# Editing a nanobody against a DjlA N-terminal domain-containing protein

The target is a co-chaperone DjlA N-terminal domain-containing protein from a Planctomycetaceae bacterium, possibly one domain of it: MDKQQTVDYLVNIYAVIAADGEVERSETRVFEVIAREIGAGFFERKKAIEAYKESQATATLTGRWSEKVRNLEDMLFAAYCSGSLAPDEKEIIVTQARVLGIEKEQLTVIKTEAKQRFDALR

The starting binder is a nanobody (VHH): QVQLQESGGGSVQAGGSLKLSCAASGRTVSSLYMGWFRQAPGQDREFVATITRRGGTIYADSVKGRFTISRDNAKNTGYLQMNSLKPEDTAVYYCAASEKRPYLLPGEVDYWGQGTQVTVSS

This is the structural model for those sequences.
Amino acid sequence: MDKQQTVDYLVNIYAVIAADGEVERSETRVFEVIAREIGAGFFERKKAIEAYKESQATATLTGRWSEKVRNLEDMLFAAYCSGSLAPDEKEIIVTQARVLGIEKEQLTVIKTEAKQRFDALR
Amino acid sequence: QVQLQESGGGSVQAGGSLKLSCAASGRTVSSLYMGWFRQAPGQDREFVATITRRGGTIYADSVKGRFTISRDNAKNTGYLQMNSLKPEDTAVYYCAASEKRPYLLPGEVDYWGQGTQVTVSS
């Protein structure tokens, strides 16, 4: 991914984390872990948070389909780490799945993988 | 430690079918995420399909409905059934395995096969 694609990726993660208005320390750590995994530096992370605070919306991803699917899984993972999958987080995720053309059966597989990733942390 | 060997590639006319096999040694296929990537000339490797440890399947949008990933744990072998083949499917197909998330970027794959050529003529 280029730098703008990386920023857009992280906007979507932060949108889930910030969905209820407050971002807790545990949610900040999840954001940083995801950012590190995709090779995002401090600038990309800061830019993503600023972009979300201005727009209050998810970003449209450009790039490979696999990167979009990974983004969706990371969004689900972040939602699980912030607590239960709250209705506003679920709406963001379902909307993103629709945009990506990901049907319910595949979304269920991705959701299961994210849940198991979360369960492995405890 | 894990070795992967693809077979079943070849040439076929558009609309035809091929079934790729990936024999694994060193570890059982049930302990790994298995998947397929492909690479056309001058392109990066792109994700095709993955099967999770629990048997859930995820497909790239470009192959969904035409390709089916499966595995046979008794034979320690994964498969990719490719139907309704198009010239755009022409590529070297790589079997891939990961201990983590095989539907991610190629850099997160732990084990690669040598590749098998698939050529679809119009």

Residues are numbered sequentially along each chain, without an antibody numbering scheme. All structures and binding outcomes here are computed predictions, not measurements.

The site is mostly helical. One stretch of the target presents W65, S66, E67, V69, R70 and E73, and another presents Q106, V109, I110, E113 and Q116. The binder's CDR3 lies mainly against the first, with its E108 forming a salt bridge to target R70, while CDR1 and CDR2 mainly meet the second. Binder framework residues F47, A60 and D61 rest on target W65.

Each round edits the incumbent, the best design so far, and is judged against it.

## Round 1: G56L and T57H

Adding G56L and T57H to the binder should make binding much weaker. Both CDR2 residues originally just graze target V109. The variant has no reliable modelled pose, so there are no new contacts to read. Larger side chains may crowd the loop or change its shape, but neither edit can be blamed alone. The starting design remains the incumbent.

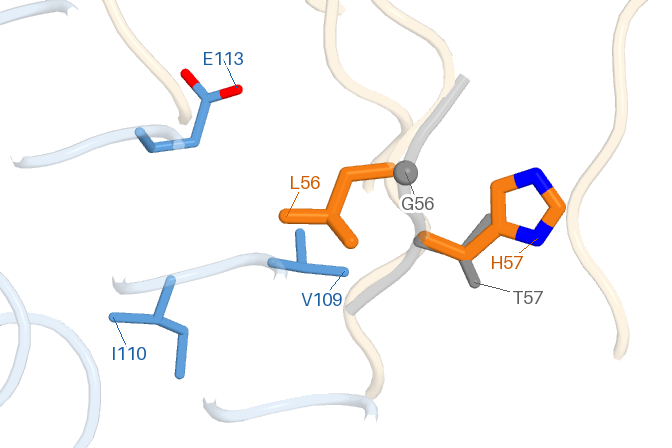
G56L and T57H laid onto the earlier pose near target V109, I110 and E113, with old side chains gray, new ones orange and target residues blue. Each close-up shows one of several predicted models, with close polar atoms joined by dashes; the discussion ignores those that don't recur across predictions.

## Round 2: P102L

Following P102L, the target is predicted to be bound better than by the incumbent. The CDR3 proline has no consistent contact, whereas leucine lies against target E113 and hydrogen-bonds through its backbone to target R70. Removing the proline ring plausibly frees the backbone to make that bond. Binder L105 also gains contact with target S66, while binder R101 loses its salt bridges to target E73 and D74. P102L is carried forward.

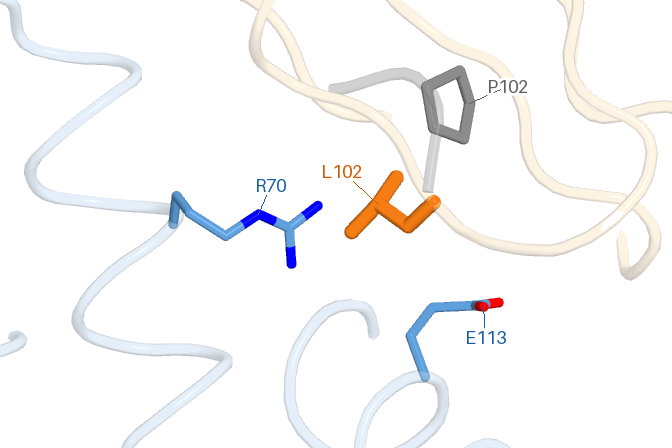
P102L near target R70 and E113, with the old binder laid onto the new pose.

## Round 3: R101K and E108I

Together, R101K and E108I seem to diminish predicted affinity sharply. In the incumbent's CDR3, R101 pairs with target E37 but sits near the like charges of target R70 and R117, and E108 pairs with R70. The variant finds no dependable pose. Lysine keeps its positive charge, while isoleucine cannot form a salt bridge, which makes E108I the likelier suspect. Both edits are dropped.

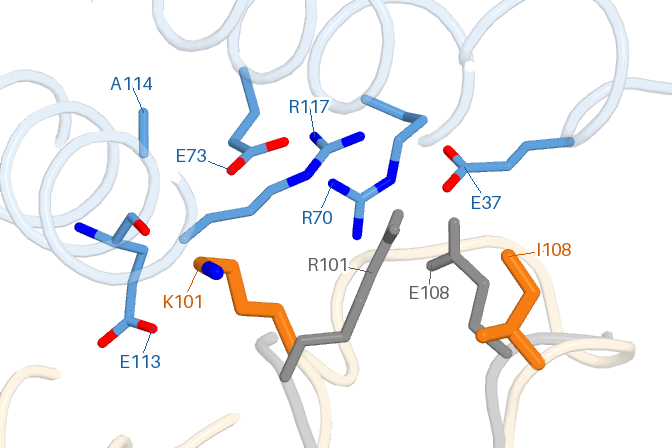
R101K and E108I laid onto the earlier pose near target E37, R70, E73 and R117.

## Round 4: T57A

Predicted affinity is severely compromised by T57A. The CDR2 threonine only brushes target Q106 and V109, and alanine still brushes V109. Binder R101 even recovers its salt bridges to target E73 and D74. The contacts do not explain so large a loss, and the threonine may instead support the loop's shape. T57 stays.

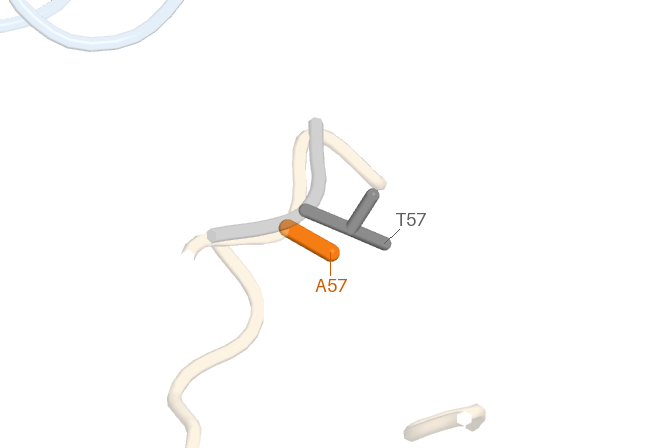
T57A, with no target residue close enough to be drawn.

## Round 5: T52V and Y103F

The T52V and Y103F variant binds the target more strongly in the model. In CDR2, threonine rests against target E113, and the similarly shaped but nonpolar valine reaches both E113 and the hydrophobic V109. In CDR3, tyrosine and phenylalanine alike only skim target R70. The new contact points toward V52, although the edits are not tested separately. Both join the incumbent.

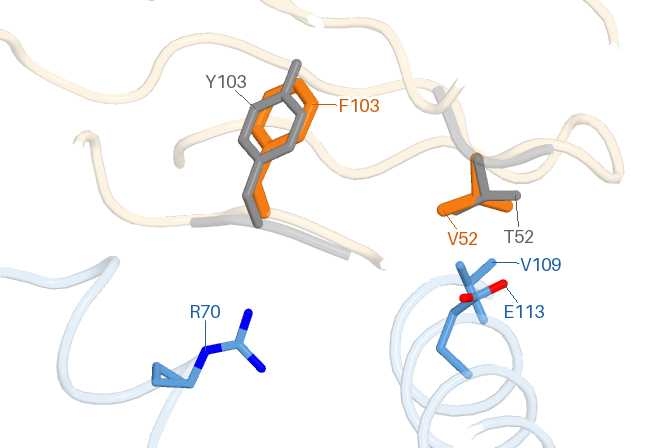
T52V and Y103F near target R70, V109 and E113.

## Round 6: Y59H and L104F

As a result of Y59H and L104F, predicted affinity increases. CDR2 position 59 keeps its hydrogen bond to target Q106, which uses the backbone and so can survive a change of side chain. In CDR3, leucine lies on target V69 and R70, and the broader phenylalanine covers S66 as well. An aromatic face suits both valine and the long arginine side chain. Binder framework residue K64 also gains a hydrogen bond to the backbone of target G101. The credit cannot be divided, and both edits are kept.

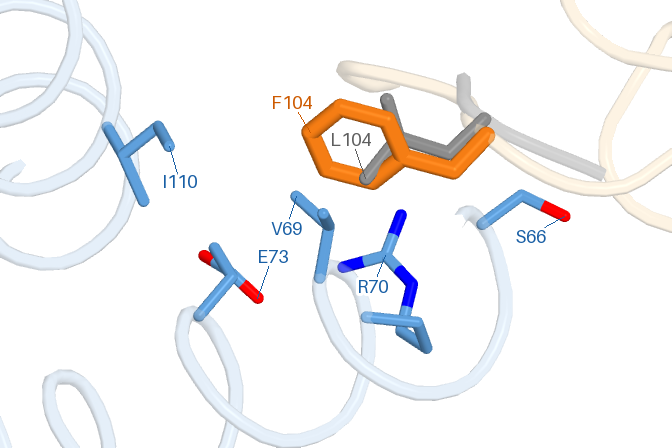
L104F near target S66, V69, R70, E73 and I110.

## Round 7: R101K

Introducing R101K alone should leave binding about the same. By now the binder's arginine has no steady salt bridge and sits near the positive target R70. Lysine avoids that encounter but makes no lasting contact. This strengthens the suspicion that E108I caused the loss in round 3, though the surrounding design has since changed. The incumbent keeps R101.

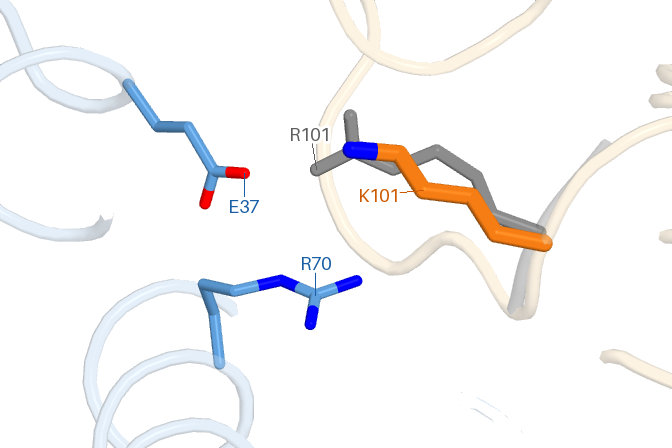
R101K near target E37 and R70.

## Round 8: F104G

Following F104G, the target is expected to be bound far worse than by the incumbent. Phenylalanine covers target S66, V69 and R70, while glycine holds none of them. Binder H59 also loses its hydrogen bond to target Q106, and binder L105 leaves target S66. New contacts from binder I58 to target W65 and binder R101 to target R117 do not compensate. The side chain probably helps seat the wider interface, and glycine may also loosen CDR3. F104 stays.

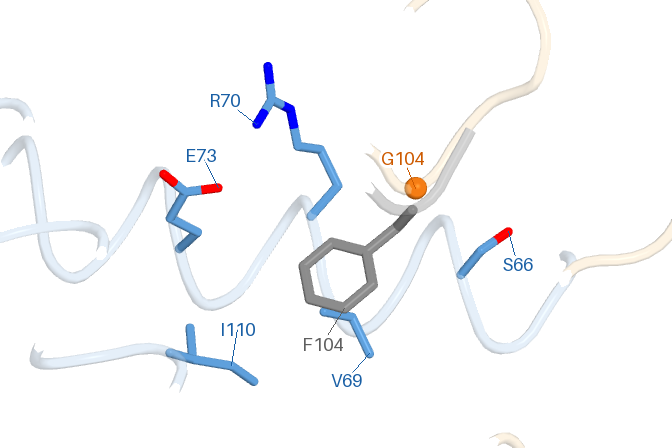
F104G near target S66, V69, R70, E73 and I110.

## Round 9: Y33F and I58M

Y33F with I58M seems to lower predicted affinity. In CDR1, phenylalanine still rests on target E113 but lacks the hydroxyl that hydrogen-bonds to it. In CDR2, methionine keeps isoleucine's contacts with target V109 and I110 and adds Q106. The missing hydrogen bond is a plausible cause, though the more flexible methionine could also contribute. Neither edit is kept.

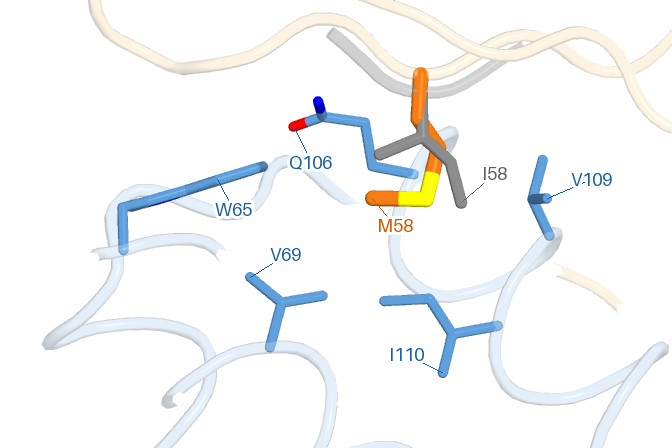
I58M near target W65, V69, Q106, V109 and I110.

## Round 10: T57I

Predicted affinity is essentially unaltered by T57I. Isoleucine, like threonine, only grazes target Q106 and V109, while binder F104 loses contact with target S66. Both side chains branch at the beta carbon, unlike the alanine and histidine tried earlier. That suggests CDR2 depends on this shape more than on the hydroxyl. The incumbent retains T57.

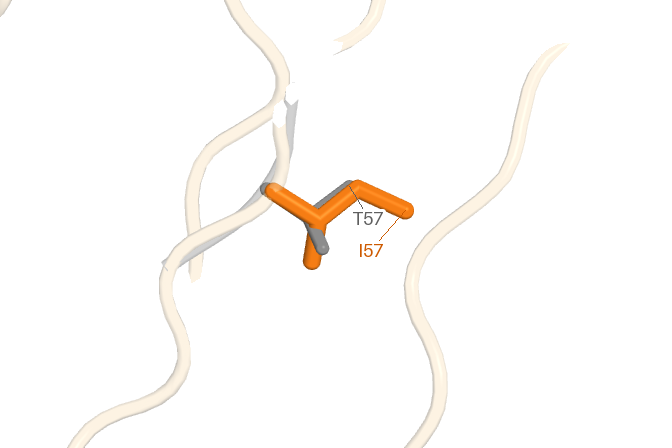
T57I, with no target residue near enough to be drawn.

## Round 11: G56N and F104I

The G56N and F104I variant binds the target much more weakly in the model. In CDR2, asparagine presses on target V109 where glycine hardly reaches it. In CDR3, isoleucine touches the same target S66, V69 and R70 as phenylalanine, and binder Y33 gains a hydrogen bond to target Q116. These contacts do not account for the drop. Position 56 may need glycine's backbone freedom, or isoleucine may fit less well than a flat ring. Both edits are discarded.

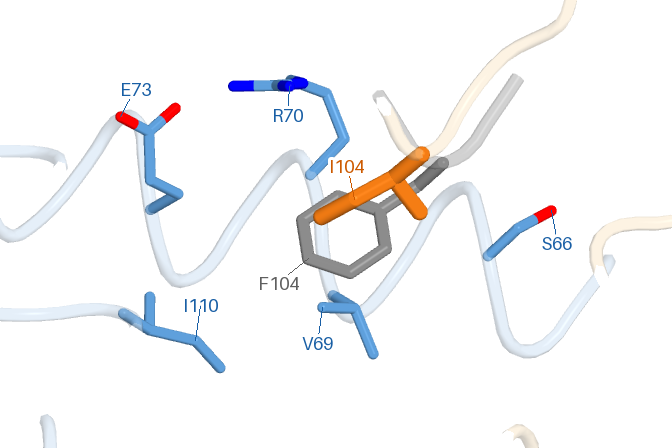
F104I near target S66, V69, R70, E73 and I110.

## Round 12: L105F

As a result of L105F, predicted affinity decreases. Both side chains at this CDR3 position lie against target S66, E67 and R70, so the extra bulk reaches nothing new. Binder F104 loses target S66, but it also does so in round 10 without penalty. The contacts leave the cause open, and leucine may simply fit the space better. L105 stays.

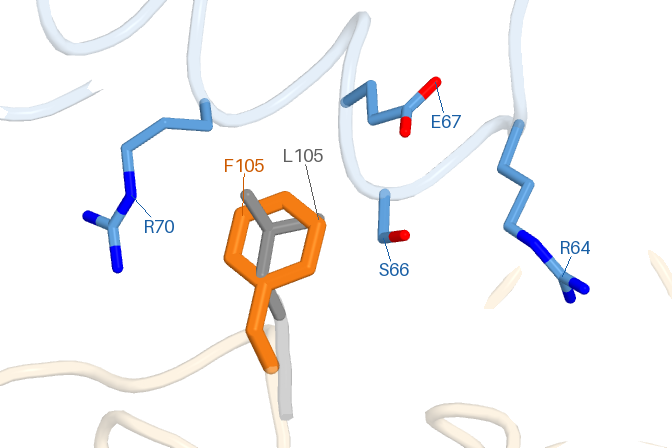
L105F near target R64, S66, E67 and R70.

## Round 13: L102T and F103W

Adding L102T and F103W to CDR3 should make binding weaker. Threonine keeps the backbone hydrogen bond to target R70 and replaces leucine's packing on target E113 with a hydrogen bond. Tryptophan, like phenylalanine, scarcely meets R70. The new polar bond may not repay the lost packing, or the larger ring may disturb the loop. The incumbent is unchanged.

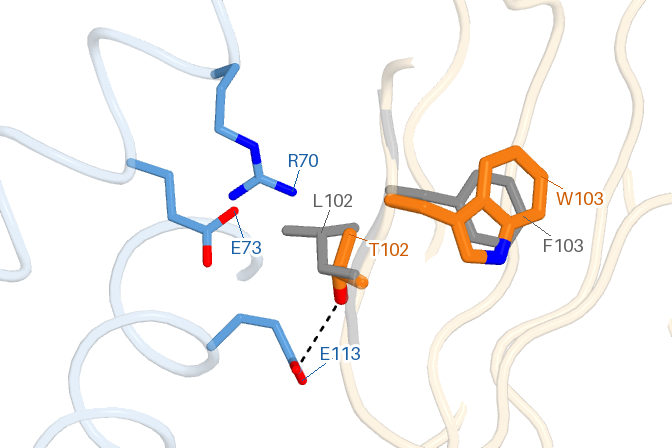
L102T and F103W near target R70, E73 and E113.

## Round 14: R54G

Following R54G, the target is predicted to be bound about as well as by the incumbent. The CDR2 arginine leans on target Q116, whereas glycine has no stable contact, and binder F104 again loses target S66. The Q116 contact therefore appears dispensable. With no gain, the edit is not adopted.

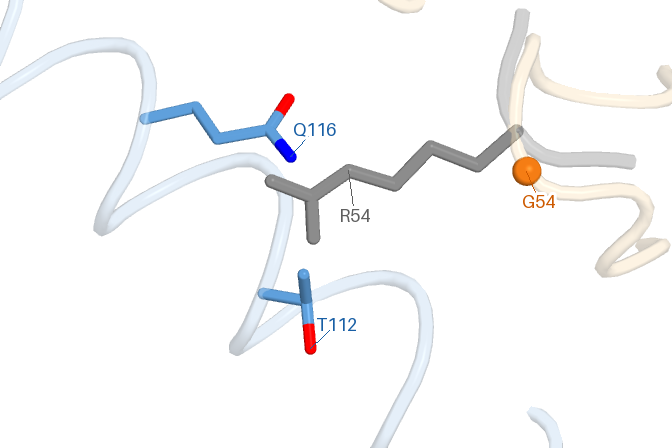
R54G near target T112 and Q116.

## Round 15: G56W and H59T

G56W with H59T seems to diminish predicted affinity. Tryptophan lies across target V109 and T112, where glycine only brushes V109, and threonine preserves the backbone hydrogen bond from position 59 to target Q106. The added CDR2 contact does not explain a loss. Every variant replacing G56 fares worse, which hints that the loop favors glycine, but each also carries a second edit. Neither edit is kept.

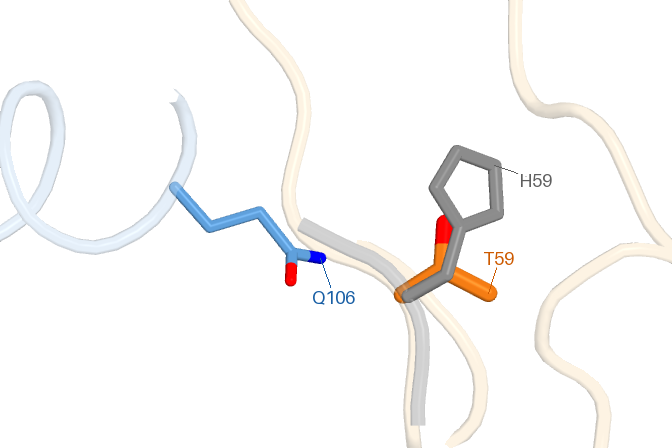
H59T near target Q106.

## The final design

The best design is the incumbent from round 6, carrying T52V, Y59H, P102L, Y103F and L104F: QVQLQESGGGSVQAGGSLKLSCAASGRTVSSLYMGWFRQAPGQDREFVATIVRRGGTIHADSVKGRFTISRDNAKNTGYLQMNSLKPEDTAVYYCAASEKRLFFLPGEVDYWGQGTQVTVSS

It is predicted to bind far better than the starting design, and its interface is modelled with confidence.

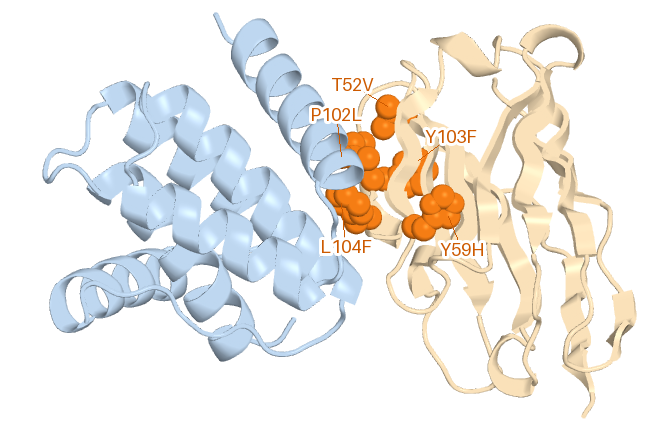
The whole final complex, with the target pale blue, the binder pale orange and side chains that differ from the start as orange spheres.

## What this target wants from a binder

The predictions favor nonpolar CDR3 side chains around target S66, E67, V69 and R70: a large one at binder position 104, with phenylalanine in the best design, and leucine at 105. They favor leucine over proline at 102, where it links target R70 and E113. An acidic residue at 108, paired with R70, probably matters too.

On the other stretch, the favored binder has Y33 hydrogen-bonding to target E113, hydrophobic V52 and I58 against target V109, and the backbone of 59 bonded to target Q106. In the framework, F47, A60 and D61 cover target W65, and K64 engages target G101 and E103, though no edit tests these positions.

Binder position 54 tolerates glycine, and 101 tolerates lysine. The predictions argue against glycine at 104, phenylalanine at 105, giving up the beta-branched side chain at 57 and, less certainly, replacing G56. Extra contacts alone are a poor guide here, since several variants gain them and are still predicted to bind more weakly.